Interviewer: The target is a bacterial UPF0033 domain-containing protein: MVWNSDSHYSNTSSGNNATGHDLECDLRGLRCPMNWVRAKVWLETLPAGSVVRLRLDDARGARELPRAAEAEGYAVLDVVHDAKANEWQILLEK

The starting nanobody, numbered sequentially rather than by an antibody scheme: QVQLQESGGGLVQPGGSLRLSCAASGTISSIYAMGWYRQAPGKERELVASIFRSGSTNYAESVEGRFTISRDNVKNTLYLQMNSLKPEDTAMYYCRDLRSKSWGQGTQVTVSS

Co-folded model of the target and the binder:
Amino acid sequence: MVWNSDSHYSNTSSGNNATGHDLECDLRGLRCPMNWVRAKVWLETLPAGSVVRLRLDDARGARELPRAAEAEGYAVLDVVHDAKANEWQILLEK
Amino acid sequence: QVQLQESGGGLVQPGGSLRLSCAASGTISSIYAMGWYRQAPGKERELVASIFRSGSTNYAESVEGRFTISRDNVKNTLYLQMNSLKPEDTAMYYCRDLRSKSWGQGTQVTVSS
């Protein structure tokens, strides 16, 4: 920080402390490909390196979304079926 | 950065088998989200198989039932067992650490009579 006067803007540098559980997108109720379309719009608002969790209830989407995300440069770190919640959870890194 | 080194490629007749290995070294947290890719001449790299943090796996339709991805977290090594090989499996095979997006240098698999 060369100019301390630049810091009269909101001091948003502290706002880069997003946590992993705060970075979740609920895509239940959406079918492939709309679940990926909505996820992608949201992901484009996040910093590079963000680790996020997507929640799906579409089994086809749970198979196809990881491939689509990887093709667009995201890392798919985990795919988990939570049978008790009747959902899939996909862990991505931008 | 993670450094990846593939091995185990070679020349094999149709119907044969090969096992590829990918040794991970360097700055490693863990090899838990990994994939095997292949690239035939003049084509784009394509995902062949992946294994995720939970242990779940995913396969390209063209290899399902013939290929098996696995890992050894003690040795930090990723494997691809390739059975019932066909000429269309001929390609350079690469491992990838999906988190760091690092690639290995590749190992050639050639399936020919």

Where does it sit?

Designer: Against a target helix carrying Arg63, Pro66, Arg67 and Glu70, a loop at Gly73, and the strand from Ala75 to Val80. Nothing here has been made or assayed; structures and outcomes alike are computed.

Interviewer: What does the binder mutation Ser54→Asn do?

Designer: It ranks worse. This CDR2 serine hydrogen-bonds to target Asp78 through both backbone and side chain. Asparagine may be too long for that arrangement, though the candidate has no reliable pose to inspect.

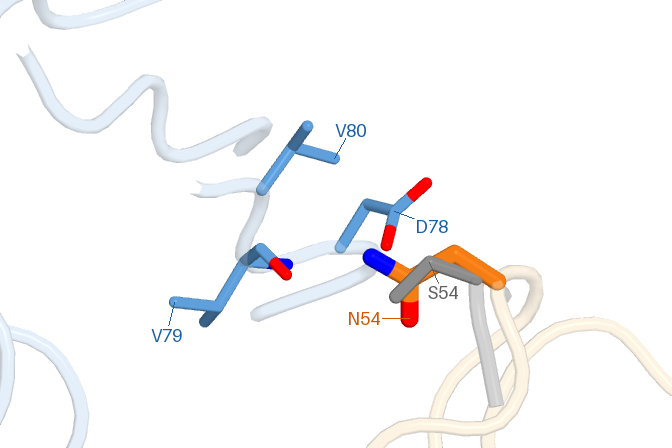
Ser54→Asn overlaid on the parent pose near Asp78 and Val79, with old side chains gray, new ones orange and target residues blue. Each close-up shows one of several predicted models, with close polar atoms joined by dashes; only those that persist from model to model count as bonds in the text.

Interviewer: Arg53→Leu + Ser56→Tyr + Arg99→Tyr?

Designer: Predicted affinity is lower. In the parent, CDR2's Arg53 and Ser56 hydrogen-bond to the target strand's backbone, while CDR3's Arg99 forms a salt bridge with target Glu93. Tyrosine cannot supply that charge, but the uncertain pose leaves the cause open.

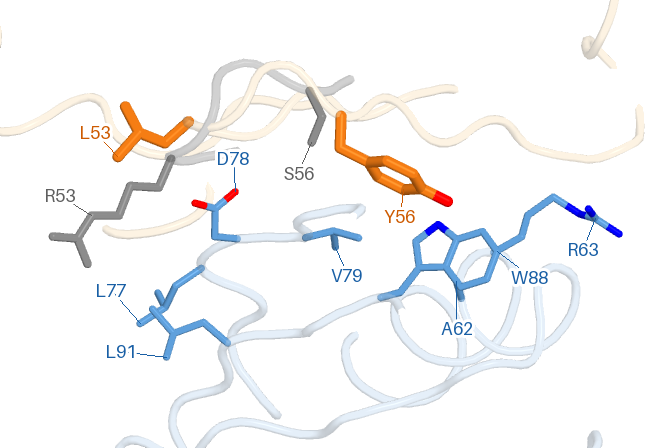
Arg53→Leu and Ser56→Tyr with target Leu77, Asp78 and Val79.

Interviewer: Met34→Leu + Asn58→Leu + Leu98→Ala?

Designer: This candidate ranks worse too. Binder Met34 and Asn58 make no lasting contact, and Leu98 only grazes target Ala75 and Val76, so the contacts don't explain it.

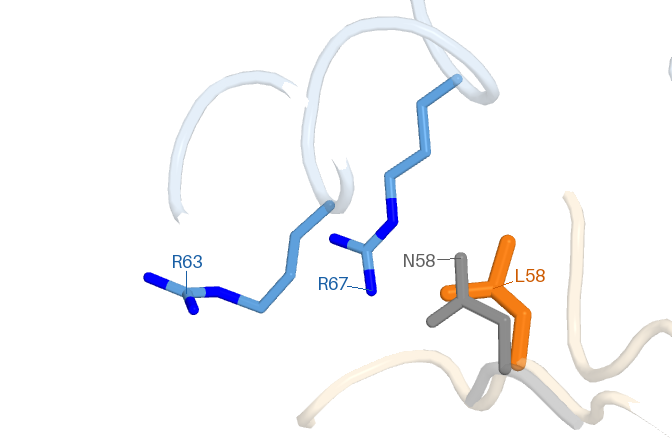
Asn58→Leu overlaid on the parent pose near target Arg63 and Arg67.

Interviewer: Ser56→Leu alone?

Designer: It is predicted to be harmful. Serine hydrogen-bonds to the backbone of target Val79, and leucine has no hydroxyl to do so. In this setting, apparently nothing compensates.

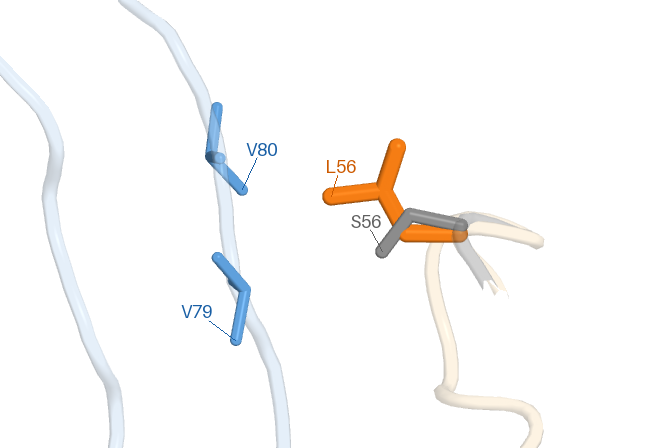
Ser56→Leu overlaid on the parent pose beside target Val79 and Val80.

Interviewer: And Phe52→Val?

Designer: That is predicted to bind far worse. The CDR2 ring lies across target Val76 through Val79, a stretch valine is probably too small to cover.

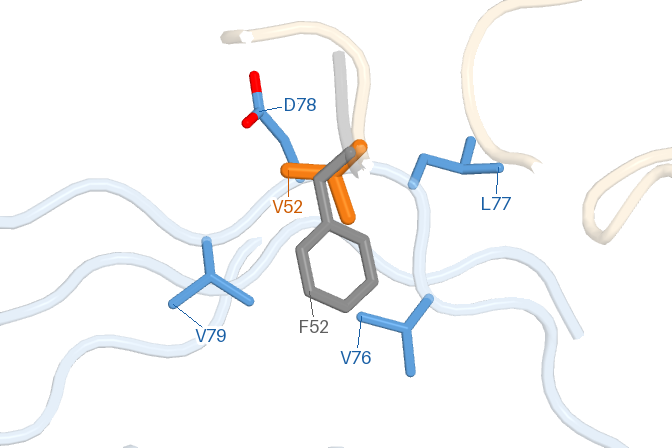
Phe52→Val overlaid on the parent pose along target Val76 to Val79.

Interviewer: How about Ala33→Arg + Leu98→Trp + Arg99→Met?

Designer: They are predicted to destabilize the complex. CDR1's Ala33 rests against target Leu77, where arginine may not fit. Tryptophan adds more bulk and methionine forfeits the salt bridge to target Glu93, so there are several suspects.

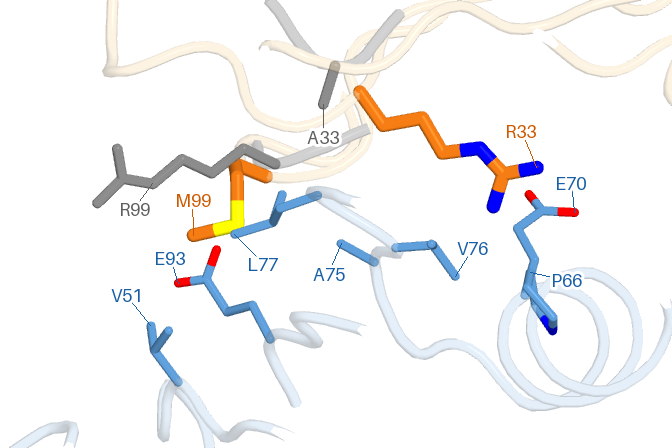
Ala33→Arg and Arg99→Met overlaid on the parent pose near target Leu77 and Glu93.

Interviewer: Asn58→Asp?

Designer: It ranks better and enters the parent sequence. The pose shifts, and a CDR2 position without steady contacts now forms a salt bridge with target Arg67. The two side chains are similar in size, so charge is the likely reason.

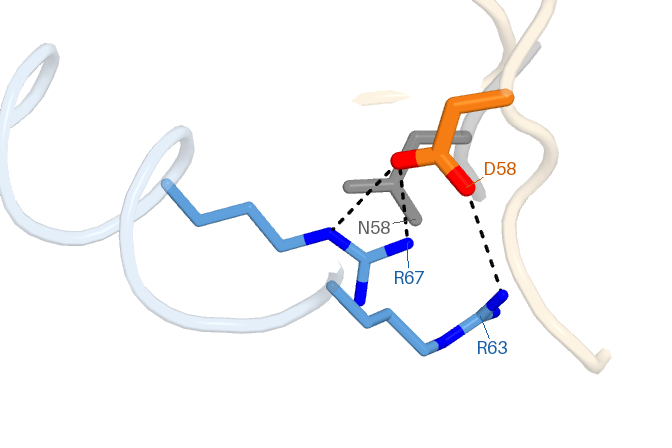
Asn58→Asp with target Arg63 and Arg67.

Interviewer: What about Ile31→Val?

Designer: Predicted affinity is higher, and the mutation is kept. Neither side chain at this CDR1 position holds a target contact. The pose moves and binder Arg53 gains a salt bridge with target Asp78, so the benefit seems indirect.

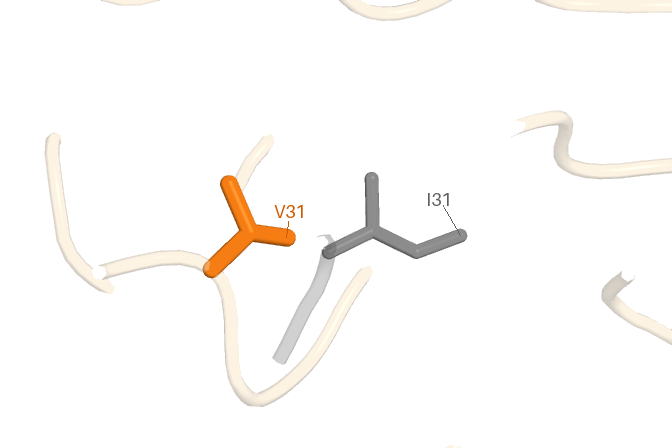
Ile31→Val, with the old binder overlaid on the new pose and no target residue close enough to draw.

Interviewer: Ser54→Lys + Leu98→Tyr + Arg99→Val?

Designer: The candidate ranks far worse. It removes the serine hydroxyl that bonds to target Asp78 and the arginine that pairs with target Glu93, while enlarging position 98. With no dependable pose, I can't separate those effects.

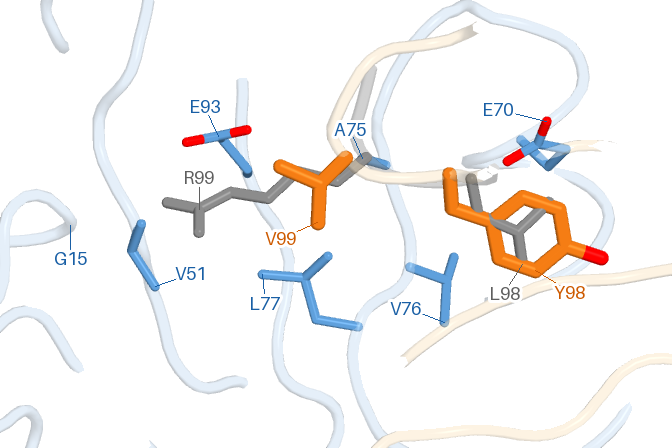
Arg99→Val and Leu98→Tyr overlaid on the parent pose near target Val76, Leu77 and Glu93.

Interviewer: What does Ser56→Leu do in the current parent sequence?

Designer: It is predicted to bind much worse. Again the hydroxyl that reaches target Val79's backbone disappears, and no convincing pose emerges.

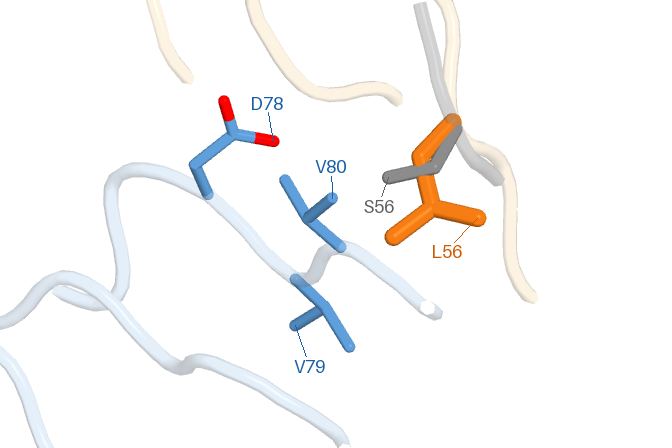
Ser56→Leu overlaid on the parent pose near target Asp78, Val79 and Val80.

Interviewer: Phe52→Trp + Arg53→Gln + Asp58→Tyr?

Designer: Predicted affinity is far lower. The binder gives up the charges behind Arg53's salt bridge to target Asp78 and Asp58's bridges, by now to both target Arg63 and Arg67. Tryptophan may also crowd the strand, but the pose is too uncertain to tell.

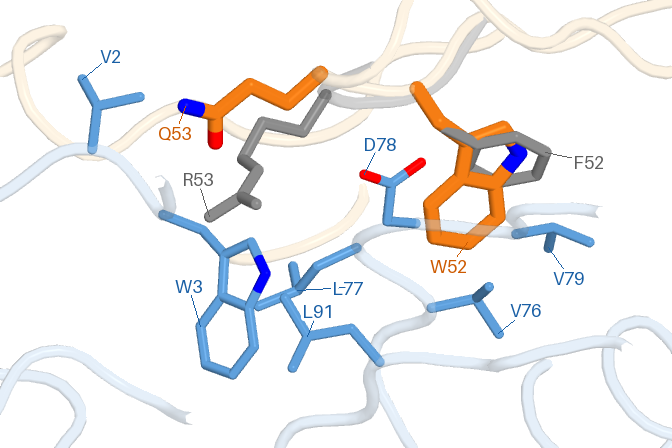
Phe52→Trp and Arg53→Gln overlaid on the parent pose along target Val76 to Val79.

Interviewer: Ala33→Ser + Phe52→Tyr + Ser56→Leu?

Designer: This ranks better and becomes the parent sequence. Ser33 hydrogen-bonds to target Leu77's backbone, where alanine only packed against the residue. Tyr52 concentrates on target Val76 and Val79, and Leu56 gives Val79 a hydrophobic neighbor.

Elsewhere, binder Ser54 takes over the bond to Val79's backbone, Arg53 moves its backbone bond from target Leu77 to Asp78, and framework Leu47 meets target Arg67. That rearrangement may be why leucine, unfavorable alone, is accepted here.

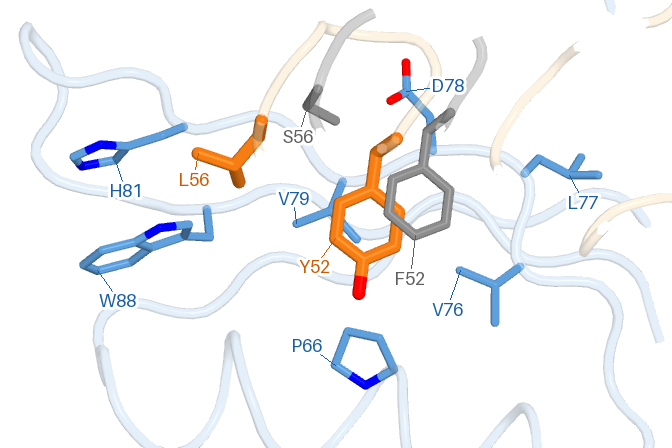
Phe52→Tyr and Ser56→Leu with target Pro66, Val76 and Val79.

Interviewer: Then Tyr52→Phe + Leu56→Gly + Leu98→Phe?

Designer: They are predicted to destabilize the complex severely. Phe52 still covers the strand, but glycine loses touch with target Val79. Leu98, which by now packs against target Val76 and pairs with its backbone, gives way to a ring leaning on target Glu70. Binder Glu61 also approaches the like-charged target Glu64. Any of these could contribute.

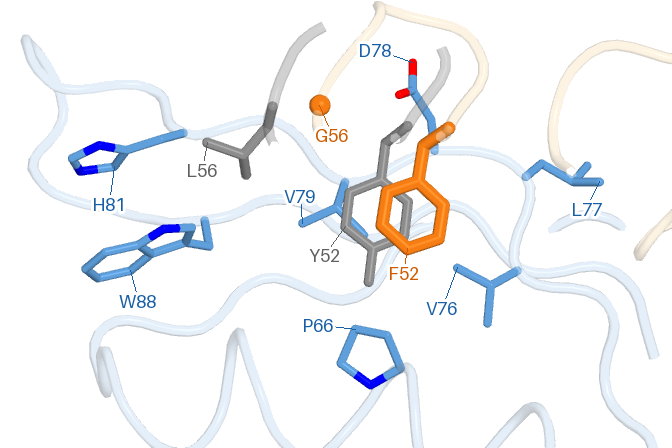
Tyr52→Phe and Leu56→Gly with target Val76, Asp78 and Val79.

Interviewer: Lys101→Ser?

Designer: It ranks far worse. The CDR3 lysine hydrogen-bonds to target Gly73's backbone, which serine seems too short to reach. The pose shifts and binder Leu98 loses its backbone bond to target Val76, suggesting that lysine anchors this end of the interface.

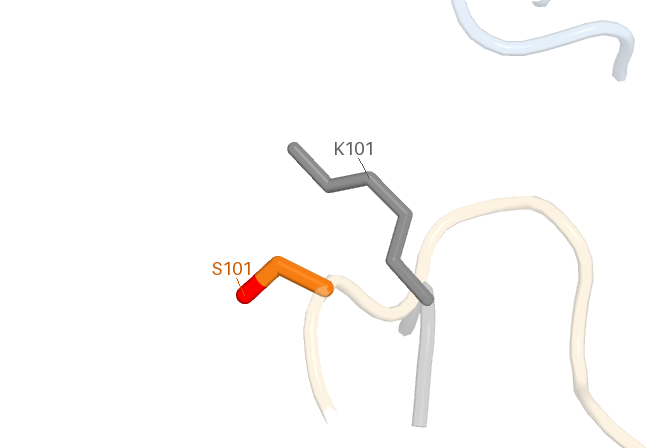
Lys101→Ser, with the old binder overlaid on the new pose and no target residue within drawing range.

Interviewer: Ser30→Lys?

Designer: That is predicted to be harmless, ranking about the same, and the parent keeps serine. The pose moves, but neither residue at this CDR1 position steadily engages the target.

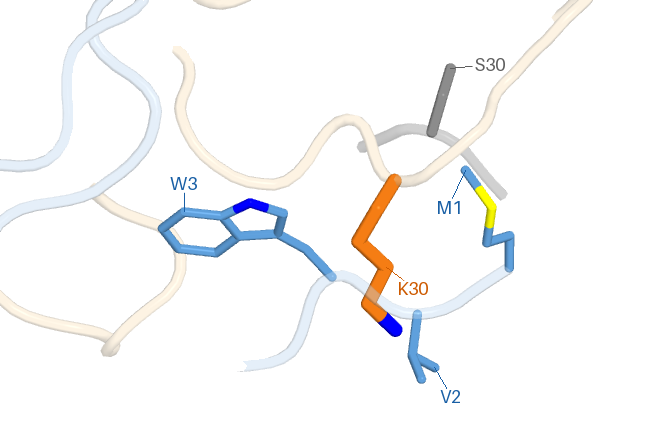
Ser30→Lys with target Met1, Val2 and Trp3.

Interviewer: Ser33→Leu + Arg53→Ser + Ser54→Asn?

Designer: Predicted binding is far worse, with no trustworthy pose. Both original serines hydrogen-bond to the target strand, and Arg53 lies against target Asp78. Asn54 already ranks worse alone, making it a suspect, though Leu33 also removes a hydroxyl.

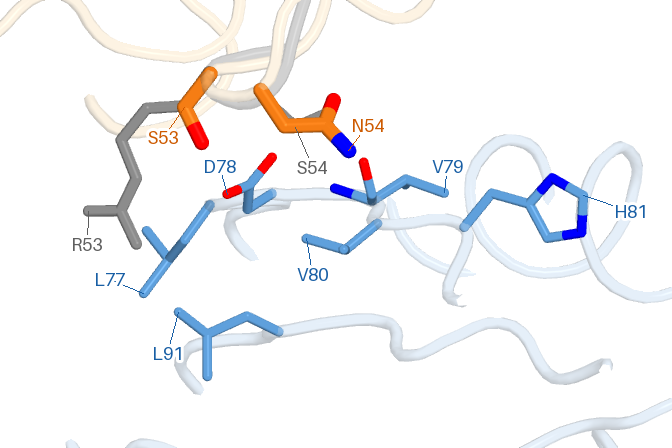
Ser54→Asn and Arg53→Ser overlaid on the parent pose near target Asp78, Val79 and Val80.

Interviewer: Tyr32→Asn + Arg53→Ala + Thr57→Leu?

Designer: The set is predicted to be helpful and is carried forward. Ala53 retains both the backbone bond and the packing with target Asp78, so arginine's long side chain looks dispensable. Asn32 gives up a faint touch on target Leu77, and position 57 remains without steady contact. The pose shifts, bringing binder Tyr52 against target Pro66, but no single mutation can take the credit.

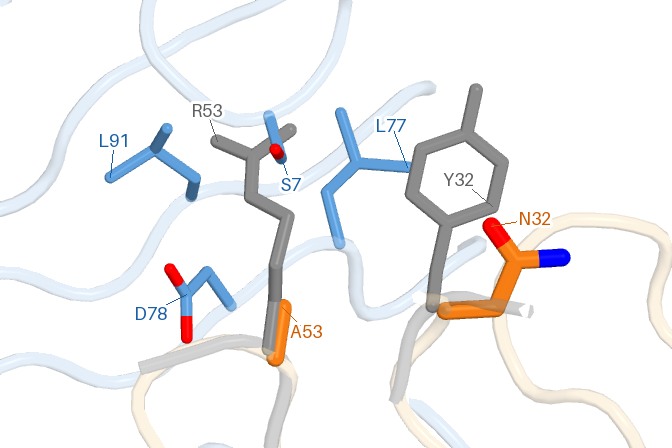
Arg53→Ala and Tyr32→Asn with target Leu77 and Asp78.

Interviewer: Ser33→Trp + Leu98→Tyr + Arg99→Tyr?

Designer: This ranks far worse. Binder Ser33, Leu98 and Arg99 all meet target Val76 or Leu77. Three large rings plausibly crowd that stretch, although no firm pose confirms it.

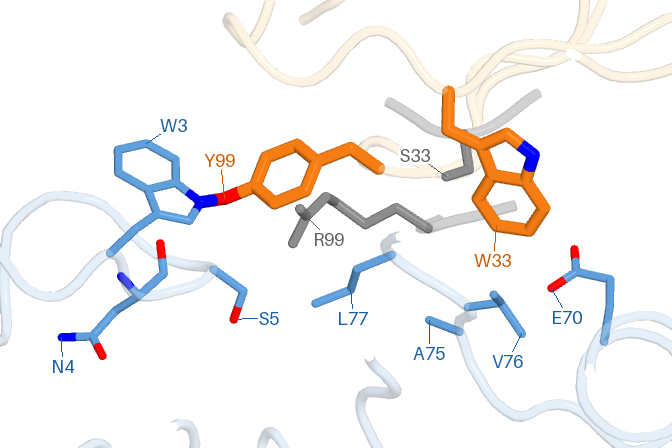
Ser33→Trp and Arg99→Tyr overlaid on the parent pose near target Ala75, Val76 and Leu77.

Interviewer: Which design comes out best overall?

Designer: The one carrying Ile31→Val + Tyr32→Asn + Ala33→Ser + Phe52→Tyr + Arg53→Ala + Ser56→Leu + Thr57→Leu + Asn58→Asp. It ranks far better than the start, and its interface is confidently predicted.

Its sequence is: QVQLQESGGGLVQPGGSLRLSCAASGTISSVNSMGWYRQAPGKERELVASIYASGLLDYAESVEGRFTISRDNVKNTLYLQMNSLKPEDTAMYYCRDLRSKSWGQGTQVTVSS

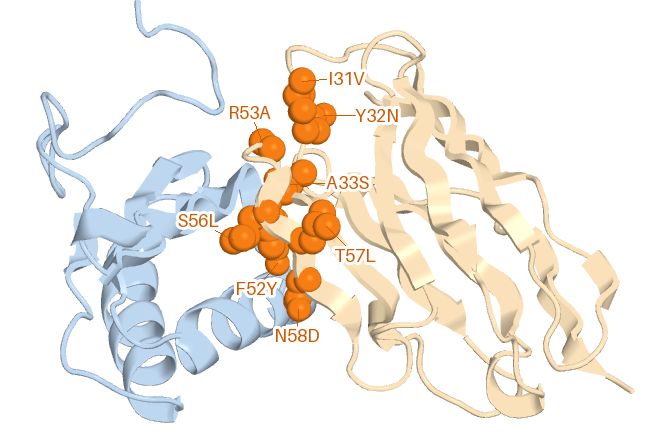
The final complex, target pale blue and binder pale orange, with side chains that differ from the start as orange spheres.

Interviewer: So what does this target want from a binder?

Designer: The predictions favor hydrogen bonds along its strand, from small binder residues Ser33, Ala53 and Ser54 and the backbone of Leu98. They favor an aromatic ring at binder position 52 over target Pro66, Val76 and Val79. Leu56 adds hydrophobic cover, but is favored only alongside Ser33 and Tyr52.

The helix calls for complementary charges: binder Asp58 with target Arg67, binder Glu61 with target Arg63, and binder Arg96 with target Glu70, which binder Tyr37 also hydrogen-bonds. Binder Lys101 appears to need its length to reach target Gly73.

The predictions argue against shrinking binder positions 52 or 101 and against enlarging Ser54. Bulky residues at 33 and 98, or replacing Arg99, also accompany lower rankings, though only ever in combination with other mutations.